The target is an Lrp/AsnC family transcriptional regulator from a Candidatus Bathyarchaeota archaeon.

Target sequence: MLEHFLSFLCSNQQISRSEGNCLEAYILLNAEPGRIWEVAEATLKIEGVKKAHAVAGQFDAVVYVEFPKMEDLGKIIEKIQHLKGVRGTQTLIAIPPTIRK

Starting minibinder sequence: SPPPFPFFAEIFSGTMPRDEREIGEKILERLGDDVEIFASPDDTLLVAFNDDDKGKFRKILKTIVEILND

Modelled complex:
Amino acid sequence: MLEHFLSFLCSNQQISRSEGNCLEAYILLNAEPGRIWEVAEATLKIEGVKKAHAVAGQFDAVVYVEFPKMEDLGKIIEKIQHLKGVRGTQTLIAIPPTIRK
Amino acid sequence: SPPPFPFFAEIFSGTMPRDEREIGEKILERLGDDVEIFASPDDTLLVAFNDDDKGKFRKILKTIVEILND
């Protein structure tokens, strides 16, 4: 599940807040054996992907994305799902406390 | 998918301010079985869901937008 990744987020207490009204999400993926680094590098070519890390645990990589609207997140998710070697993804949307007035 | 682990409940046990809890409660009312919600120590909500290939995740995104615009 998400335990190791969520523990990492909480331990660092790093929630990035963009002044450009960008939203943030984390996409957790599994890849075919032997393709983890290839998949991680391929995600970085997608507009909105800012970081991608191979990780140990239940997921093979974590991808950090910034996007202006939820429609853009949907497109990013689809692009990642269609990368060769991606076996599945889960998405965590970050909703900061000041996103609404 | 497997049930939530105690580790998640311990880390994200709802210490967020009431306004952010209200948003999370609305999300759970509309999306209950399709999402899990966690709160970080800085009151950021984390809404987690599986990215299916049949388009269900788009309904999740649309619903979240409706709630946030409400």

All structures and binding changes described here are computed predictions, not laboratory measurements.

## Step 1: I27F and L45M

The binder's I27, in helix 2, grazes target I95, and its L45, in strand 2, shares a backbone hydrogen bond with that residue. Following I27F and L45M, predicted binding is essentially unaltered, so the starting design remains the template for further mutations. Both new side chains lie against I95, and M45 also reaches target R100, without evident benefit.

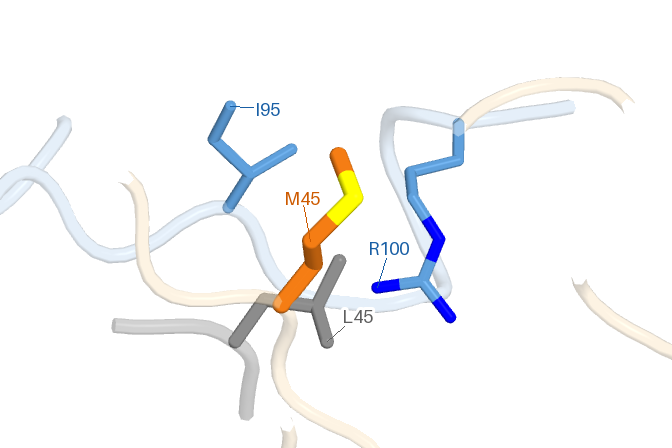
L45M beside target I95 and R100, with the old side chain gray, the new one orange and target residues blue. Dashes in these pictures mark polar contacts in a single prediction; some don't hold up in repeat predictions, and the text doesn't count them.

## Step 2: F12Y and L68A

F12, in helix 1, rests on target L6, while L68, in helix 3, meets target I95 and I99. F12Y with L68A leaves the modelled hold far looser. No reliable bound arrangement emerges, so new contacts cannot be read. An added hydroxyl or lost hydrocarbon could each disturb a nonpolar contact.

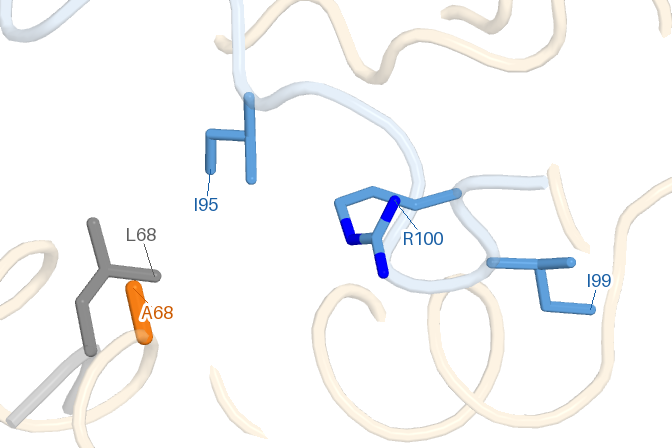
L68A with target I95, I99 and R100.

## Step 3: D43G

D43, in strand 2, only brushes target I95 and P97. Checked in silico, D43G looks like an upgrade and becomes the template. Glycine makes the same faint contacts, so these do not explain the gain. Removing a charge near nonpolar residues, or freeing the backbone, may help.

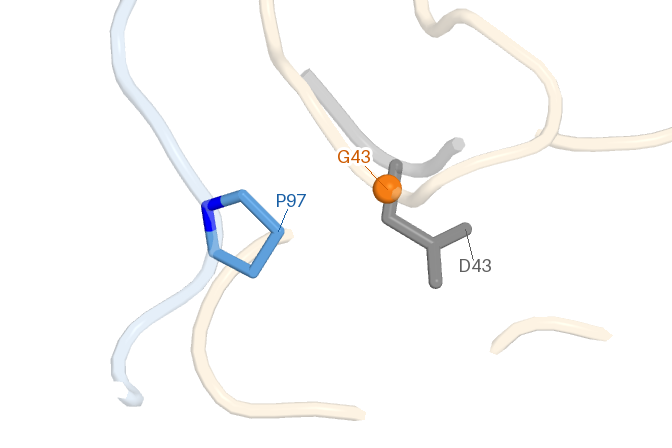
D43G near target P97.

## Step 4: D70Q

The binder's terminal D70 has no persistent contact with the target. After D70Q, predicted binding is about the same, and the template stands. Glutamine also finds no partner, which suggests that charge here matters little.

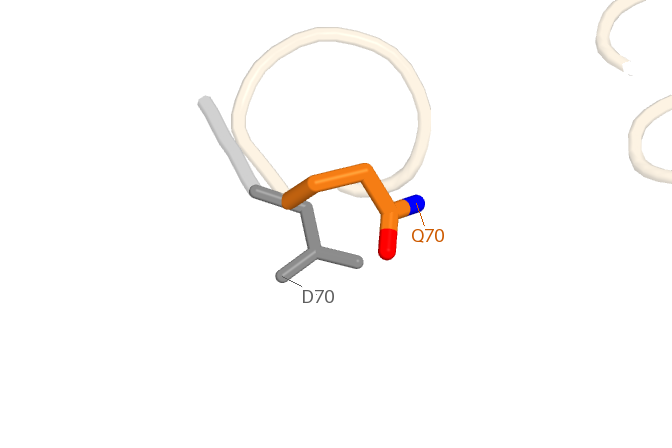
D70Q, with no target residue close enough to draw.

## Step 5: E20A and K54Y

E20, in helix 2, lies against target P97, and K54, in helix 3, hydrogen-bonds to target H82. E20A and K54Y loosen the computed hold greatly. A20 loses touch with the target, and Y54 settles on target E78. Binder F57 leaves E78, and binder N50 loses its hydrogen bond to target Q90. Either lost charge could contribute.

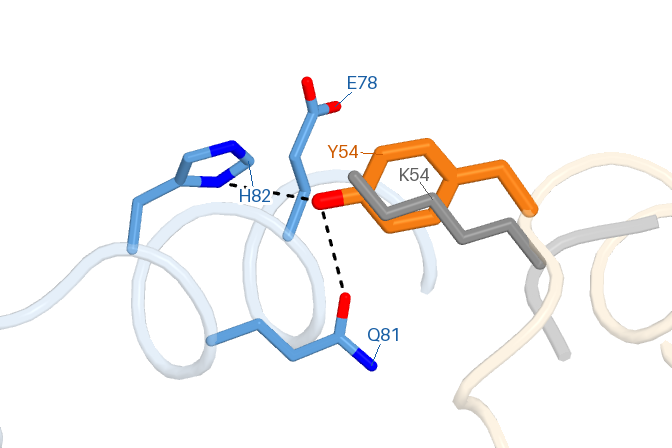
K54Y with target E78, Q81 and H82.

## Step 6: E36D

E36, in strand 1, makes no lasting target contact. In the model, E36D looks like a wash and is not kept. The shorter acid retains the charge and likewise stays off the interface.

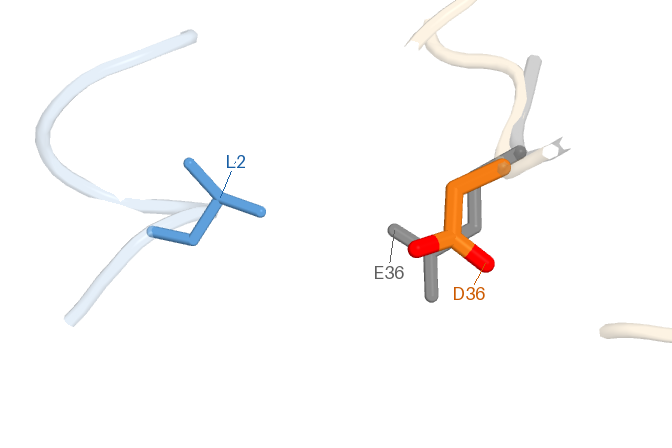
E36D near target L2.

## Step 7: L45Y

L45 pairs with target I95 through its backbone. Following L45Y, predicted binding is sharply reduced. That pairing survives, and binder V47 gains contact with I95, but the bond from N50 to target Q90 disappears. The bulky, polar-tipped ring may disturb how the strand sits, though the contacts hardly explain so large a loss.

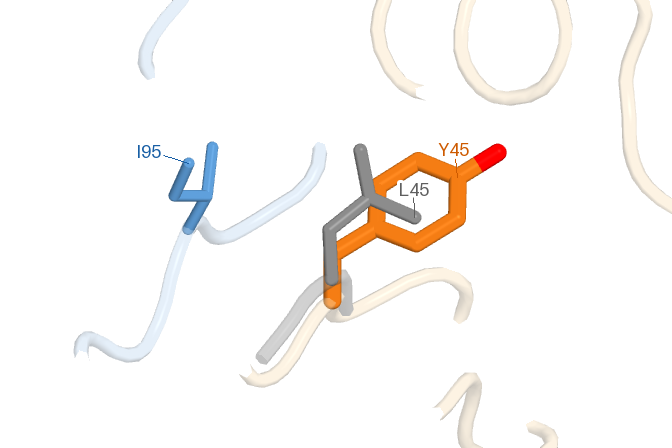
L45Y beside target I95.

## Step 8: E20D and L46A

E20 touches target P97, and L46, in strand 2, covers target A94. Together, E20D and L46A leave the modelled grip looser. D20 trades P97 for a salt bridge with target R100, A46 touches target L92, and helix 1 gains nonpolar contacts. These may fail to repay the loss of leucine's bulk, although E20D could share the blame.

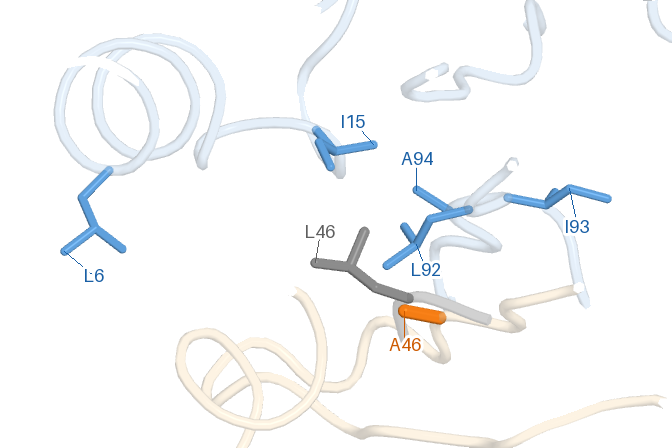
L46A among target L6, I15, L92, I93 and A94.

## Step 9: V65A

V65, in helix 3, leans on target M70. Tested computationally, V65A looks like an improvement and joins D43G in the template. Alanine keeps the contact, and binder I64 now reaches M70 too. A smaller residue that favors helices plausibly lets this one settle closer.

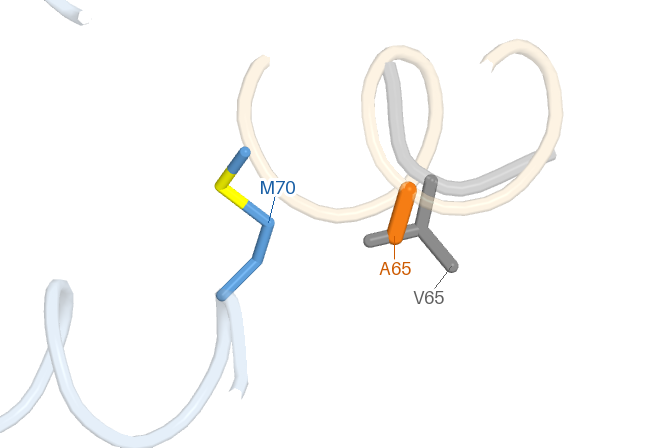
V65A against target M70.

## Step 10: L46F and F49L

In strand 2, L46 now touches target L92 and A94. F49 lies over target T91 and I93, with a backbone hydrogen bond to T91. With L46F and F49L, predicted binding falls. L49 keeps those partners, while F46 spreads over target L6, L9, Y26 and A94. The binder shifts, losing the bond from N50 to target Q90 and the backbone pairing of D51 with target T89. The redistributed bulk may pry this end of the strand loose.

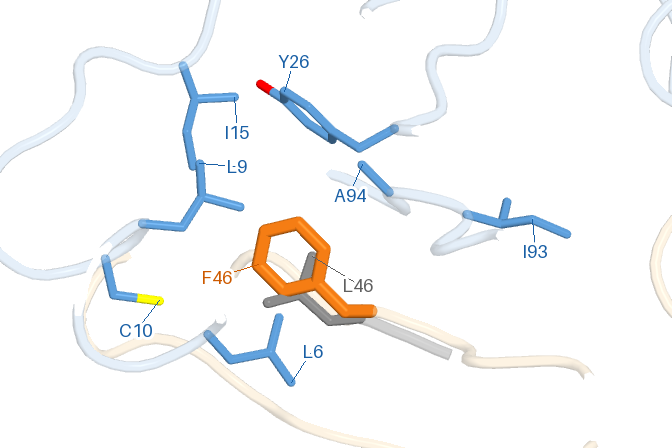
L46F with target L6, L9, C10, I15, Y26, I93 and A94, the old binder overlaid on the new pose.

## Step 11: F49N

F49 offers both its ring and its backbone to the target strand at T91 and I93. F49N leaves the computed hold much weaker. The backbone bond to T91 persists, but the side-chain packing vanishes, and the same bonds from N50 and D51 break again. A small polar amide probably cannot cover this patch and brace its neighbors as the ring does.

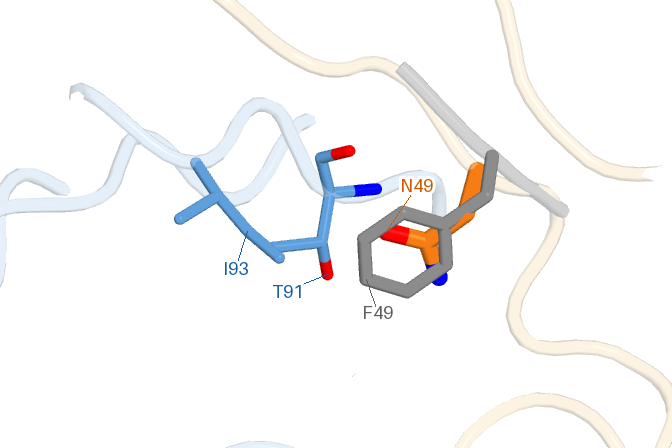
F49N with target T91 and I93, the old binder overlaid on the new pose.

## Step 12: L61A

L61, in helix 3, contacts target M70 and L73. In silico, L61A comes out about even, and leucine stays. A61 touches only M70, but the binder repositions so that its F57 reaches target L73 and G74 and its I64 meets target I93. This repacking may offset the lost contacts.

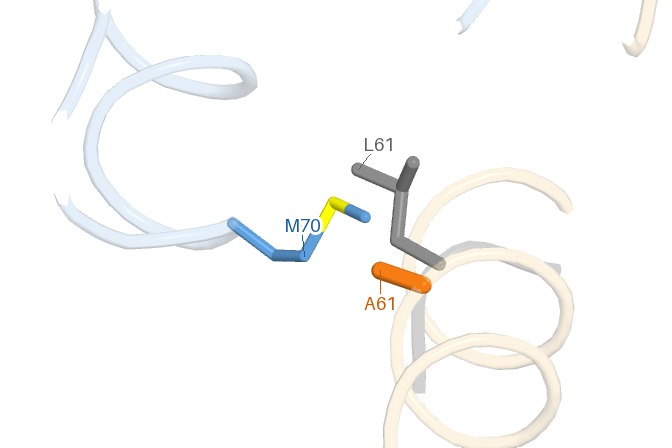
L61A near target M70, the old binder overlaid on the new pose.

## Step 13: L61W

The same leucine, against target M70 and L73, now becomes tryptophan. Following L61W, predicted binding drops steeply. W61 meets target M70 and E71 rather than L73, the binder moves, and its K54 and F57 lose contact with target E78. Alanine also gives up those contacts without penalty, so the likelier cause is a ring too large for the space.

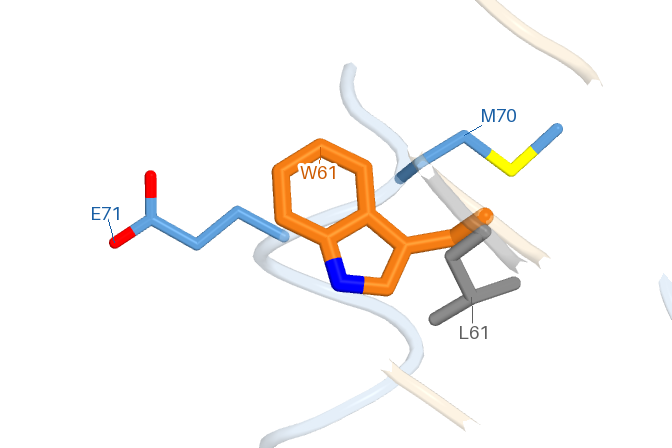
W61, from L61W, with target M70 and E71, the old binder overlaid on the new pose.

## Step 14: L45F and F57P

L45 is backbone-paired with target I95, and F57, in helix 3, lies across target I77 and E78. L45F with F57P weakens the modelled hold. F45 adds side-chain contact with I95, but P57 has no stable partner, and N50 loses target Q90. Proline likely distorts the helix, though a ring at 45 is also suspect after L45Y.

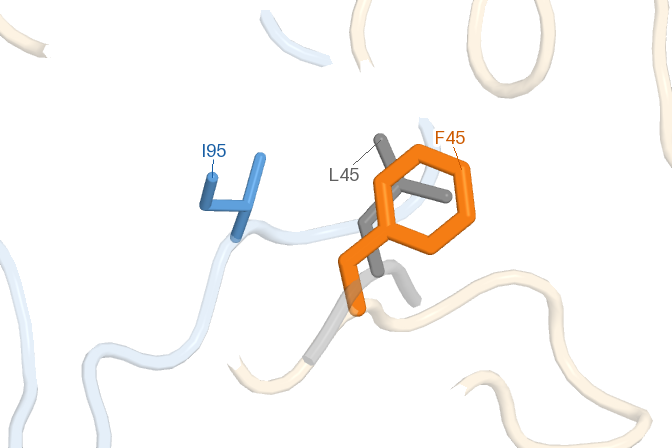
L45F beside target I95, the old binder overlaid on the new pose.

## Step 15: L45A

L45 again starts from its backbone bond with target I95. By computation, L45A makes little difference and is set aside. Alanine keeps the bond and touches I95, while nearby contacts reshuffle. This position seems to serve mainly through its backbone, accepting small or flexible side chains more readily than rings.

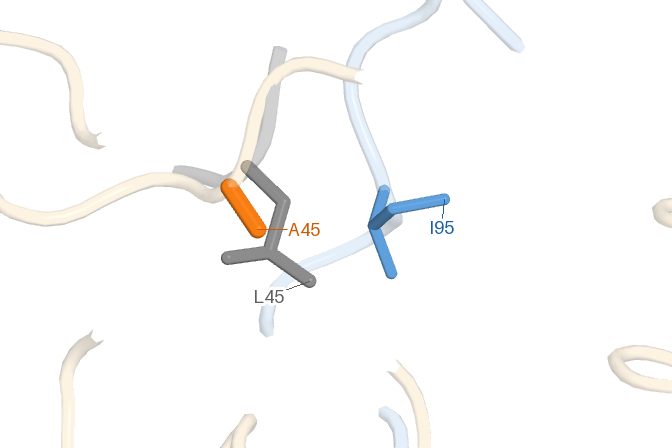
L45A beside target I95, the old binder overlaid on the new pose.

## Step 16: S40A and F57R

S40, in strand 1, has no regular target partner, while F57 contacts target I77 and E78. Following S40A and F57R, predicted binding is enhanced, and both enter the template. R57 keeps its hydrocarbon stem on I77, forms a salt bridge with E78 and hydrogen-bonds to target Q81. A40 stays off the target, but the binder shifts and its F38 meets target L2 and L6. Arginine appears well matched to this partly nonpolar, partly acidic site, although neither mutation is tested alone.

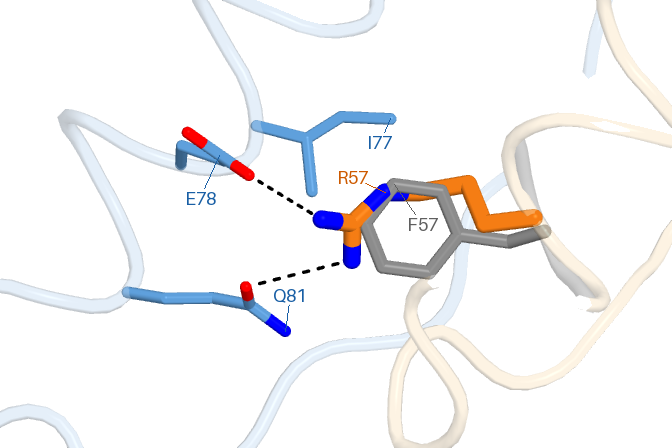
F57R with target I77, E78 and Q81, the old binder overlaid on the new pose.

## Step 17: P17N

P17, in a binder loop, just skims target R100. P17N leaves the predicted hold roughly as it was and is not adopted. N17 has no consistent partner, and the salt bridge from E20 to R100 lapses, suggesting that this peripheral bridge contributes little.

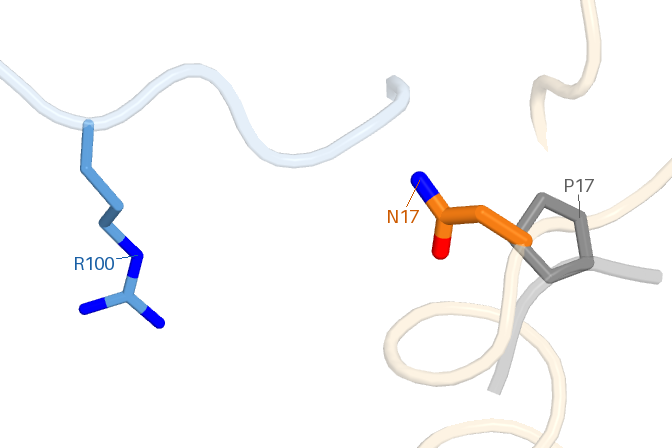
P17N near target R100.

## The resulting design

The best design carries S40A, D43G, F57R and V65A. It is predicted to bind far better than the start, with a confidently modelled interface.

Final sequence: SPPPFPFFAEIFSGTMPRDEREIGEKILERLGDDVEIFAAPDGTLLVAFNDDDKGKRRKILKTIAEILND

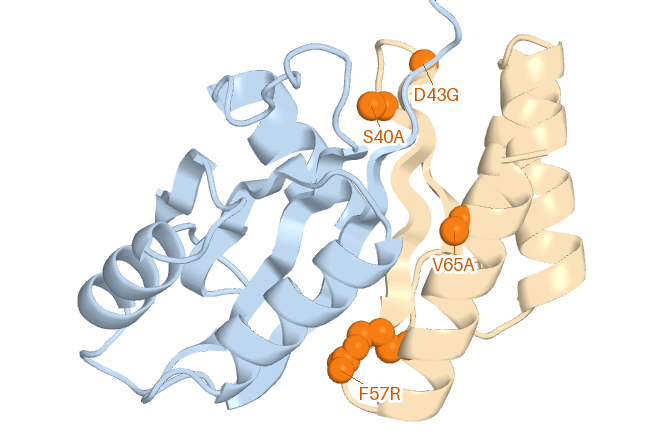
The final complex, with the target pale blue, the binder pale orange and side chains that differ from the start as orange spheres.

The predictions favor a binder that pairs a strand with the target's own: the backbones of binder positions 45, 47, 49 and 51 bond to target I95, I93, T91 and T89. F49 supplies a nonpolar ring over T91 and I93. Beside it, N50 and D51 supply polar groups for target Q90, T89 and T91, and the N50 bond fails in many of the weaker designs. Leucine at 46 and phenylalanine at 38 cover the nonpolar surface around target L2, L6 and A94, and glycine is preferred to aspartate at 43.

Along helix 3, the models favor modest nonpolar side chains at 61 and 65 facing target M70, and the best design has long, positive ones at 54 and 57 facing target E78. The clearest things to avoid are tyrosine at 45, asparagine at 49 and tryptophan at 61. Proline at 57 and changes to F12, E20, L46, K54 or L68 also warrant caution, although the evidence against them comes only from paired mutations.